# Substitutions in a nanobody designed against an MmcQ/YjbR family protein

The target was an MmcQ/YjbR family DNA-binding protein from Betaproteobacteria.

Target sequence: MLSRSAARKILLALPDTSEGAHMGHPDFRVGNRIFASLAPGKKPVAVVKLSAANQTALLTMDPDAYSLNGWSRMGWTNVHLDKTTPTRFRTLAQESWSAVASAPRRA

Starting nanobody, numbered sequentially along the chain: QVQLQESGGGLVQAGGSLRLSCTYSGQVSPDTRFGWFRQAPGKERETVATIMNDGSGPQYADAVKGRFTISRDNAKDTVYLEMNSLKPEDTAVYYCASGLVDEDYRITENWGQGTQVTVSS

Structure prediction before any mutation:
Amino acid sequence: MLSRSAARKILLALPDTSEGAHMGHPDFRVGNRIFASLAPGKKPVAVVKLSAANQTALLTMDPDAYSLNGWSRMGWTNVHLDKTTPTRFRTLAQESWSAVASAPRRA
Amino acid sequence: QVQLQESGGGLVQAGGSLRLSCTYSGQVSPDTRFGWFRQAPGKERETVATIMNDGSGPQYADAVKGRFTISRDNAKDTVYLEMNSLKPEDTAVYYCASGLVDEDYRITENWGQGTQVTVSS
């Protein structure tokens, strides 16, 4: 089980990470690129960018801990923080950070 | 850029209904998210409801579930907030907003100027 506050600390511990917001949601950025956000609501949910393969695997293996949202076509995945561990969330946060930080720039 | 214009606010008695409209112009995609937000005097702005541009994924704050409905009309480039069973605590300035996370993982966010809703007891 992971609180929203603990998830925030894990995200901010990643290199060159800053906190911002969009549409009232805290978000977390590397190089002004968003790699995670914290969803509003009473239940603690984070959103991270996963590969299509990892997203599919996690949704299949643990549908209580992971779910889709409106951006999931692009790999964005809900992580239900009350159904995960600090170690698991850190791994997912690092995957998202790495994918976004290393992504080639358009044009 | 997306420009947003709210309308439909006003004064209404508790138990009444209002429909807010948000017309938008500019470039949107199926992955654009729209939302209604509100800010009461002395309080922080809060999310009321969100919906994706393709009509999927409506989400609501707990305080409005079952009373408010967000929807969109693609033909009219308009997002609606149908508000029923209004309470004095729903009194606020209501804002329409859009957000898009692009393929470079950058955010584009746009806000309307707001429309006042006042619910009298």
């Amino acid at each position: 089980m992971l609180s929203r506050s603990a998830a925030r600390k894990i995200l901010l511990a990643l290199p060159d990470t800053s906190e911002g917001a969009h549409m009232g949601h805290p978000d977390f950025r590397v190089g002004n690129r968003i790699f995670a956000s914290l969803a509003p609501g009473k239940k603690p949910v984070a959103v991270v960018k996963l590969s299509a393969a990892n997203q599919t695997a996690l949704l299949t293996m643990d549908p209580d801990a992971y779910s889709l949202n409106g951006w999931s076509r692009m790999g964005w995945t809900n992580v239900h923080l009350d159904k995960t561990t600090p170690t698991r969330f850190r791994t997912l946060a690092q995957e998202s950070w790495s994918a976004v930080a290393s992504a080639p720039r358009r044009a | 850029q997306v420009q947003l214009q709210e309308s439909g606010g006003g004064l209404v008695q508790a138990g009444g209904s209002l429909r807010l409209s948000c017309t938008y112009s500019g470039q949107v995609s199926p992955d654009t998210r729209f939302g209604w937000f509100r800010q009461a005097p002395g309080k922080e702005r809060e999310t009321v409801a969100t919906i994706m541009n393709d009509g999927s994924g409506p989400q609501y704050a707990d305080a409005v579930k079952g009373r408010f409905t967000i929807s969109r009309d693609n033909a009219k480039d308009t997002v609606y907030l149908e508000m029923n069973s209004l309470k004095p605590e729903d009194t606020a300035v209501y804002y329409c907003a859009s957000g898009l996370v692009d393929e470079d993982y950058r955010i584009t966010e746009n806000w309307g100027q707001g429309t006042q809703v006042t619910v009298s007891s």

All structures and effects on binding described here were computed, and should be read as plausible estimates rather than measurements.

## 1. Positions 52 and 104

The nanobody substitutions methionine 52 to leucine (CDR2) and aspartate 104 to lysine (CDR3) were strongly disfavored by the calculation, so the starting design remained the incumbent. Met52 had rested on target Gly70 and Trp71, while Asp104 had hydrogen-bonded to target Arg33 and Arg106. The variant could not be placed reliably, perhaps because these arginines repelled the lysine.

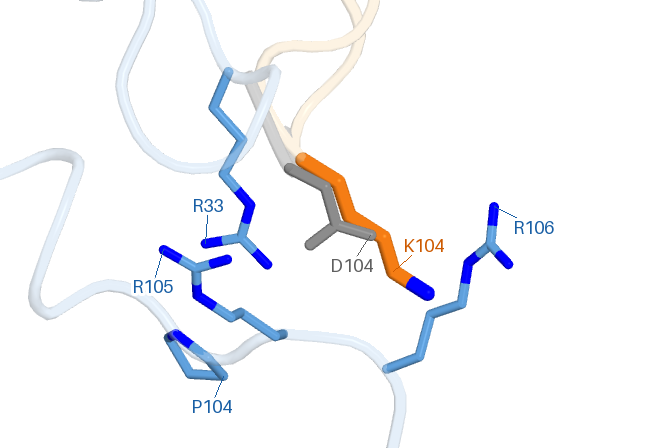
Aspartate 104 to lysine near target Arg33, Arg105 and Arg106, with the old side chain gray, the new one orange and target residues blue. Each close-up shows one of several predicted models, with close polar atoms joined by dashes; a bond that most other predictions lack is treated as absent in the text.

## 2. Positions 105 and 107

Changing tyrosine 105 to leucine and isoleucine 107 to glutamate, both in CDR3, was computed to be highly unfavorable. No dependable binding geometry emerged. Tyr105 had lain against target Arg33, Lys49, Trp76, Val100 and Ala103, and Ile107 against target His22 and Ile34. Losing the ring or introducing charge at a nonpolar contact could each have been responsible.

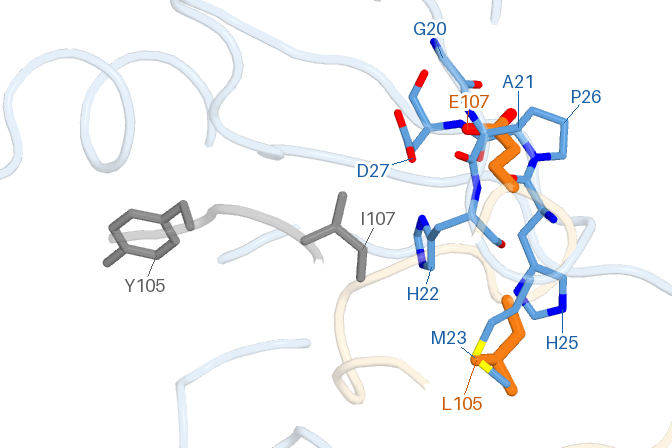
Tyrosine 105 to leucine and isoleucine 107 to glutamate, superimposed on the incumbent's pose, with target His22, Met23 and neighbors.

## 3. Positions 34 and 52

Phenylalanine 34 to tyrosine (CDR1) with methionine 52 to tyrosine left the prediction essentially unchanged, and neither was retained. Position 34 still only grazed target Met23. Tyr52 added target Asn69 to the methionine's contacts, but binder Arg33 lost its contact with target Met23, possibly offsetting the gain.

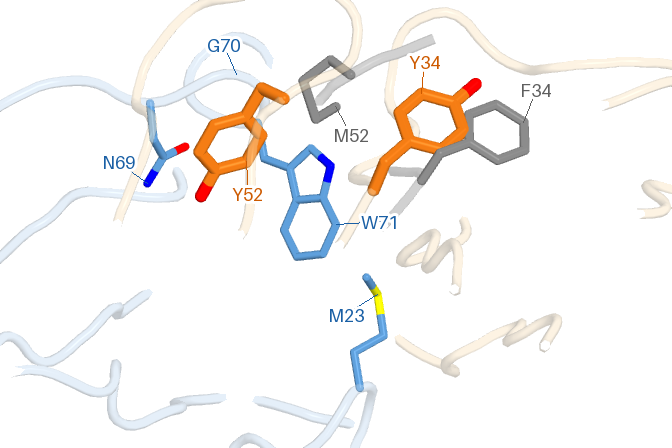
Phenylalanine 34 to tyrosine and methionine 52 to tyrosine, with target Met23, Asn69, Gly70 and Trp71.

## 4. Positions 104 and 105

The modelled interface deteriorated sharply on changing aspartate 104 to asparagine and tyrosine 105 to phenylalanine. Although the side chains kept similar shapes, losing a charge and a hydroxyl, the nanobody's placement became uncertain. The earlier contacts did not explain so large an effect.

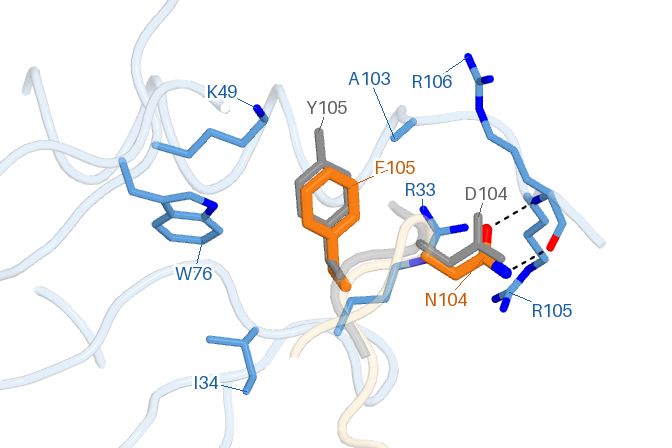
Aspartate 104 to asparagine and tyrosine 105 to phenylalanine, with target Arg33, Lys49, Trp76 and Arg106.

## 5. Positions 99 and 101

The calculation favored glycine 99 to leucine with valine 101 to isoleucine, and this CDR3 variant became the incumbent. Where glycine had scarcely reached the target, Leu99 packed against its His22, Met23 and Trp71. Ile101 kept target Trp71 and also reached Ile34. The added nonpolar packing presumably outweighed the lost contact between binder Arg33 and target Met23.

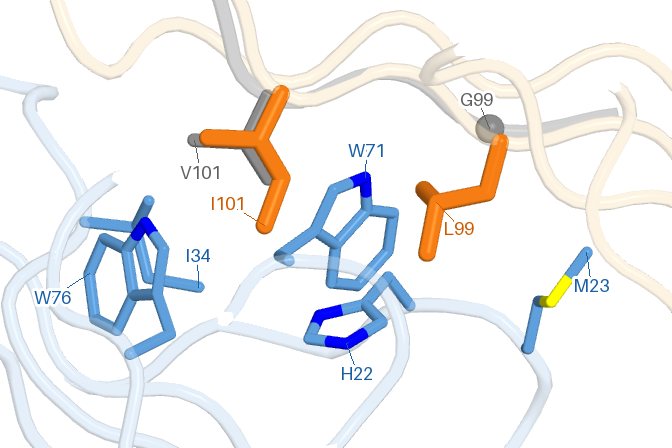
Glycine 99 to leucine and valine 101 to isoleucine, with target His22, Met23, Ile34 and Trp71.

## 6. Positions 100 and 108

Leucine 100 to tyrosine and threonine 108 to serine were together computed to be neutral, and the incumbent stood. Neither CDR3 position touched the target consistently, before or after.

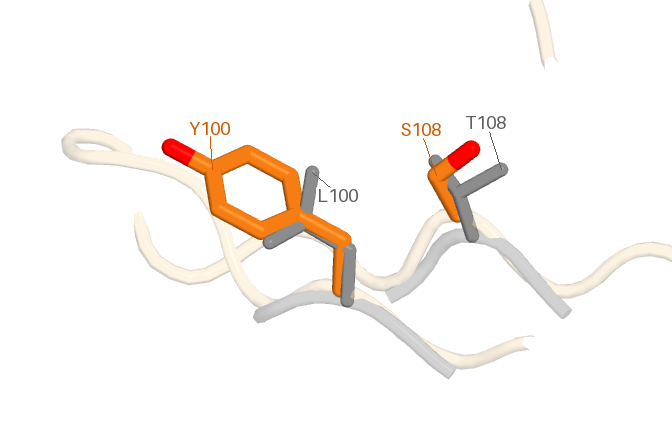
Leucine 100 to tyrosine and threonine 108 to serine, with no target residue near enough to draw.

## 7. Positions 104 and 105

A variant combining aspartate 104 to histidine and tyrosine 105 to tryptophan was heavily disfavored by the calculation. It had no well-defined position on the target. The larger indole may have fitted the tyrosine's site poorly, or histidine may have disturbed the hydrogen bonds to target Arg33 and Arg106.

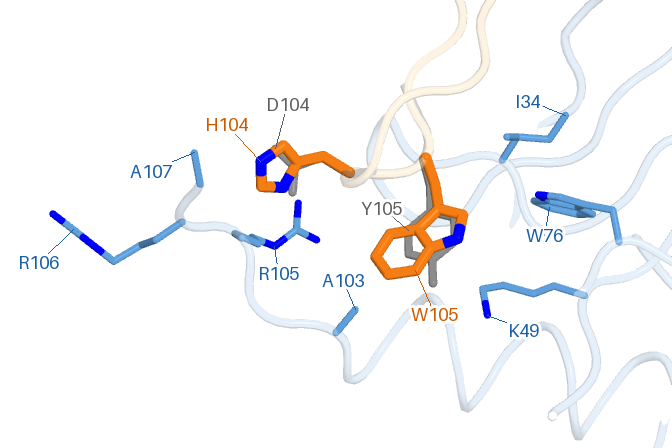
Aspartate 104 to histidine and tyrosine 105 to tryptophan, with target Ile34, Lys49, Trp76 and Arg106.

## 8. Positions 101 and 104

Reverting isoleucine 101 to valine while changing aspartate 104 to glutamate made little computed difference, so the incumbent was kept. Valine still reached target Ile34 and Trp71. Glutamate preserved the charge and hydrogen bonds and additionally touched target Arg105, suggesting room for a longer acidic side chain.

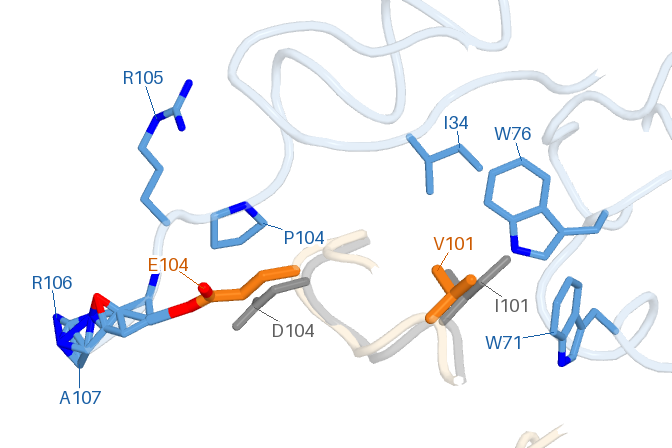
Isoleucine 101 to valine and aspartate 104 to glutamate, with target Ile34, Trp71, Arg105 and Arg106.

## 9. Positions 104 and 105

With aspartate 104 to arginine and tyrosine 105 to histidine, the modelled interface deteriorated severely. No trustworthy complex was obtained. Arginine would have brought positive charge among the target's arginines, while the smaller, more polar histidine may have covered target Trp76 and Val100 less well.

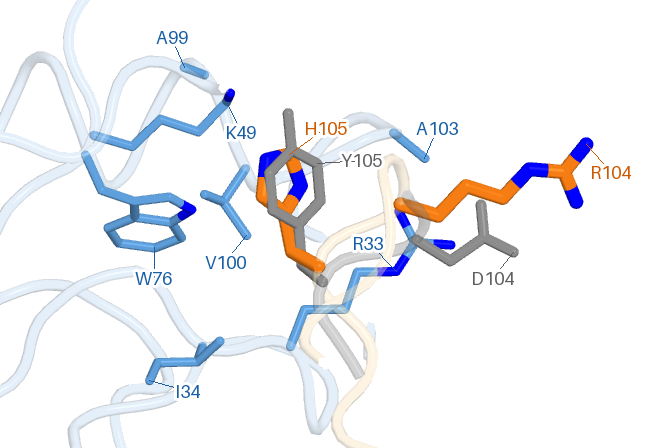
Aspartate 104 to arginine and tyrosine 105 to histidine, with target Arg33, Lys49, Trp76 and Val100.

## 10. Positions 54 and 105

Aspartate 54 to phenylalanine (CDR2) with tyrosine 105 to phenylalanine was computed to be unfavorable. Asp54, initially salt-bridged to target Arg73, had no persistent contact in the incumbent, and Phe54 made none. Phe105 retained the tyrosine's packing and its backbone hydrogen bond to target Ile34, so the contacts left the decline unexplained.

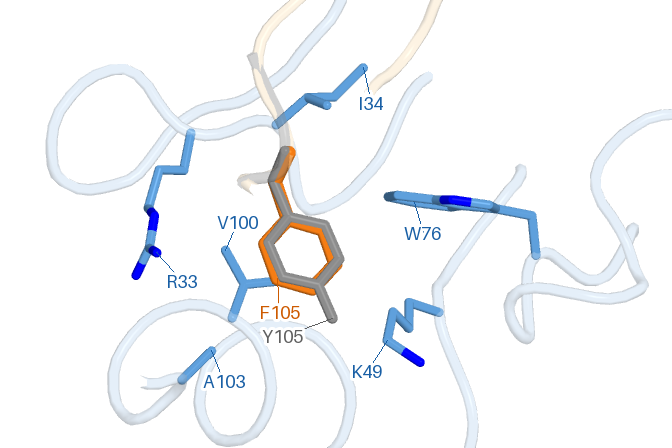
Tyrosine 105 to phenylalanine among target Arg33, Ile34, Lys49, Trp76, Val100 and Ala103.

## 11. Positions 54 and 106

The calculation was indifferent to aspartate 54 to leucine with arginine 106 to tyrosine (CDR3), and the pair was not adopted. Position 54 stayed disengaged. Binder Arg106 had sat near the like-charged target Arg105, whereas Tyr106 hydrogen-bonded to that residue and lay against target Asn32 and Arg33. The contacts did not reveal why this seemingly better chemistry brought no gain.

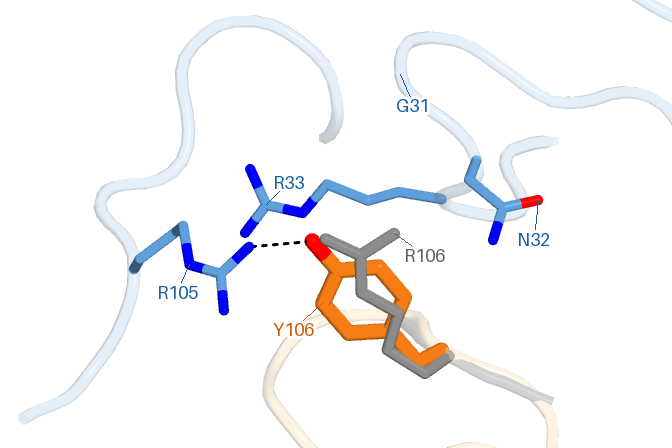
Binder arginine 106 to tyrosine, with target Gly31, Asn32, Arg33 and Arg105.

## 12. Positions 57 and 99

Glycine 57 to phenylalanine (CDR2) and leucine 99 to valine improved the modelled interface, and both were carried forward. Phe57 covered target loop residues Leu68, Asn69 and Gly70, which the glycine had not engaged, while Val99 kept the leucine's partners. Elsewhere, Asp31 gained target Met74, Ile101 lost target Ile34, and Glu109 no longer packed against target Met23. The new aromatic contact was a plausible contributor, although it was not tested alone.

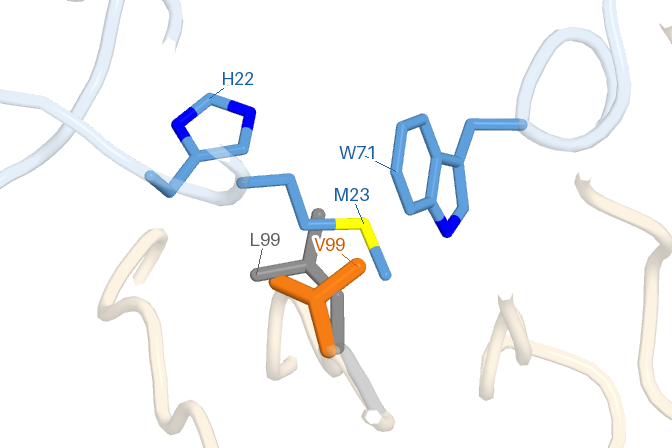
Leucine 99 to valine, with target His22, Met23 and Trp71.

## 13. Positions 54 and 101

The calculation disfavored aspartate 54 to serine with isoleucine 101 to threonine. Position 54 again made no lasting contact. Ile101 had rested on target Trp71 and Trp76, but Thr101 merely brushed target Ile34, suggesting that a small polar residue suited this aromatic surface poorly.

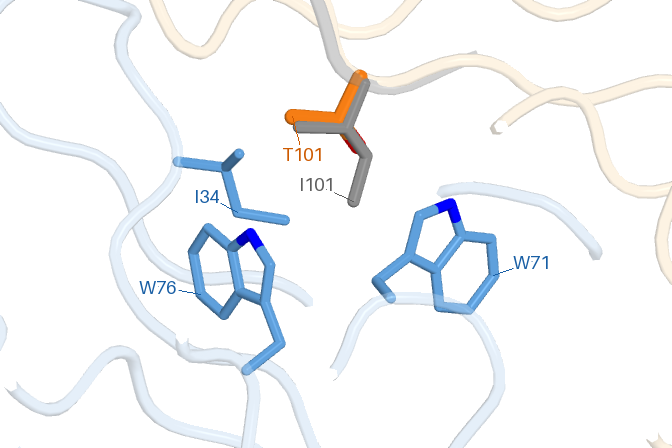
Isoleucine 101 to threonine, with target Ile34, Trp71 and Trp76.

## 14. Positions 35, 57 and 105

Together, glycine 35 to alanine (CDR1), phenylalanine 57 to leucine and tyrosine 105 to phenylalanine were computed to be unfavorable. Ala35 only skimmed target Met23, as glycine had, and Phe105 kept the tyrosine's contacts. Leu57 largely withdrew from the target loop and Met52 lost target Trp71, although Ala97 gained target Met23. Reduced CDR2 packing or the missing hydroxyl may have mattered.

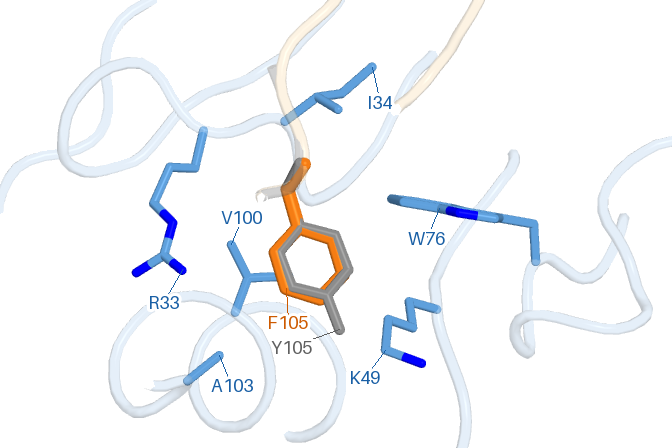
Tyrosine 105 to phenylalanine, with target Arg33, Lys49, Trp76 and Val100.

## 15. Positions 99, 100 and 104

Valine 99 to leucine, leucine 100 to tyrosine and aspartate 104 to asparagine were jointly favored by the calculation, giving a new incumbent. Leu99 touched the same residues as valine, and Tyr100 had no stable partner. Asn104 gave up a salt bridge that aspartate had by then formed with target Arg33, but kept the hydrogen bonds. Ile101 regained target Ile34 and framework Trp111 met target Met23, so closer packing may have underlain the gain.

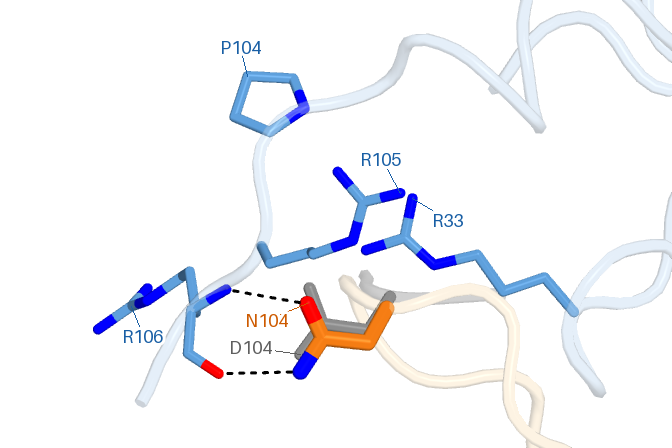
Aspartate 104 to asparagine, with target Arg33, Pro104, Arg105 and Arg106.

## 16. Positions 31 and 57

After aspartate 31 to asparagine (CDR1) and phenylalanine 57 to glycine, the modelled interface deteriorated. Asn31 preserved the backbone hydrogen bond to target Trp71 and the contact with target Met74. Gly57 lost the packing against target Leu68, Asn69 and Gly70, the likelier cause. Contacts gained by binder Asp54 with target Arg73, and binder Arg106 with target Asn32, did not compensate.

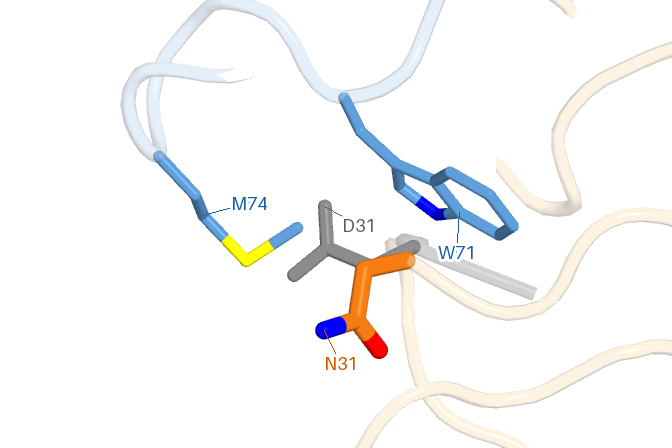
Aspartate 31 to asparagine, with target Trp71 and Met74.

## 17. Positions 104, 107 and 109

Asparagine 104 to lysine, isoleucine 107 to methionine and glutamate 109 to serine, all in CDR3, were computed to be very unfavorable in combination. The complex could not be modelled with confidence. Ile107 and Glu109 had both contacted target His22, and Glu109 had hydrogen-bonded to the backbone of target Met23. Disturbing these contacts may have compounded repulsion between lysine and the target's arginines.

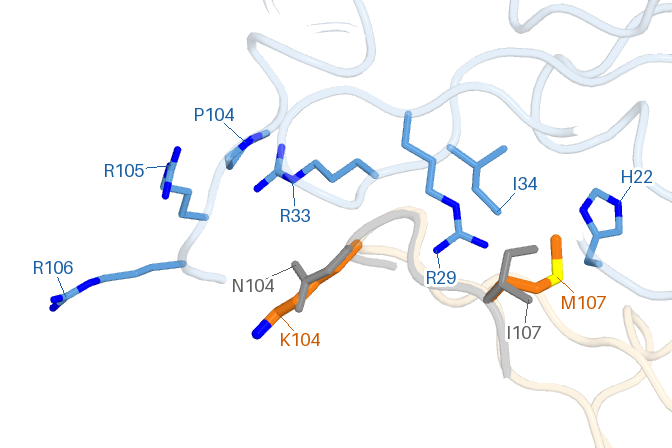
Asparagine 104 to lysine and isoleucine 107 to methionine, with target His22, Arg33, Ile34 and Arg106.

## 18. Positions 98, 103 and 105

The CDR3 substitutions serine 98 to glycine, glutamate 103 to tyrosine and tyrosine 105 to methionine were strongly disfavored by the calculation. Position 98 remained at the fringe of target Met23. Tyr103 still touched target Arg106 but lost the salt bridge, and Met105 packed against target Ile34 instead of Ala103. Asn104 gained target Arg105, while Ile101 lost target Ile34 and Trp111 lost target Met23. Losing both the charge pair and the rigid ring at 105 probably contributed.

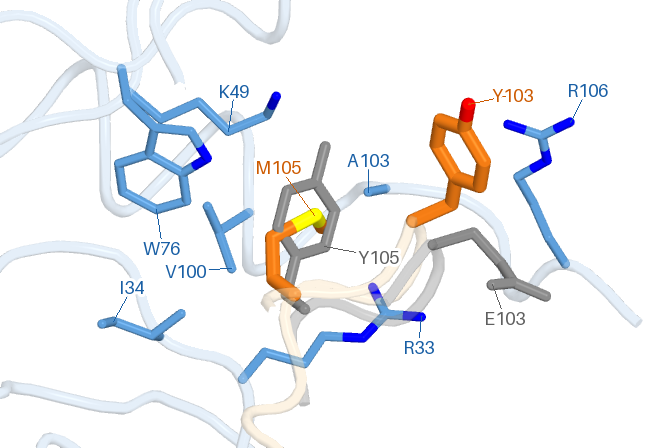
Glutamate 103 to tyrosine and tyrosine 105 to methionine, with target Ile34, Trp76, Ala103 and Arg106.

## The resulting design

Variant 15 was the best overall, with a confidently modelled interface computed to be far more favorable than the starting one. It carried glycine 57 to phenylalanine, glycine 99 to leucine, leucine 100 to tyrosine, valine 101 to isoleucine and aspartate 104 to asparagine.

Final sequence: QVQLQESGGGLVQAGGSLRLSCTYSGQVSPDTRFGWFRQAPGKERETVATIMNDGSFPQYADAVKGRFTISRDNAKDTVYLEMNSLKPEDTAVYYCASLYIDENYRITENWGQGTQVTVSS

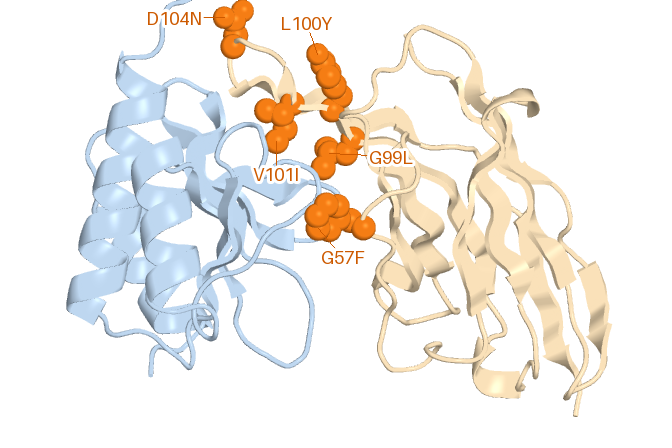
The final complex, with the target pale blue, the nanobody pale orange and side chains differing from the start as orange spheres.

The predictions favored nonpolar coverage of target His22, Met23, Ile34 and Trp71, supplied by branched aliphatic residues at binder positions 99, 101 and 107, with support from Met52 and framework Phe37 and Trp111. They also favored phenylalanine at 57 against the target's Leu68 to Gly70 loop. Binder Asp31 and Glu109 added hydrogen bonds, whereas positions 100 and 108 offered no consistent contact.

Beside the target's basic residues, the preferred binder had glutamate at 103, aspartate, glutamate or asparagine at 104, and tyrosine at 105. Every variant replacing that tyrosine was disfavored, although always alongside other substitutions. With the same caveat, the predictions argued against lysine, arginine or histidine at 104, threonine at 101, a charge at 107 and a smaller side chain at 57.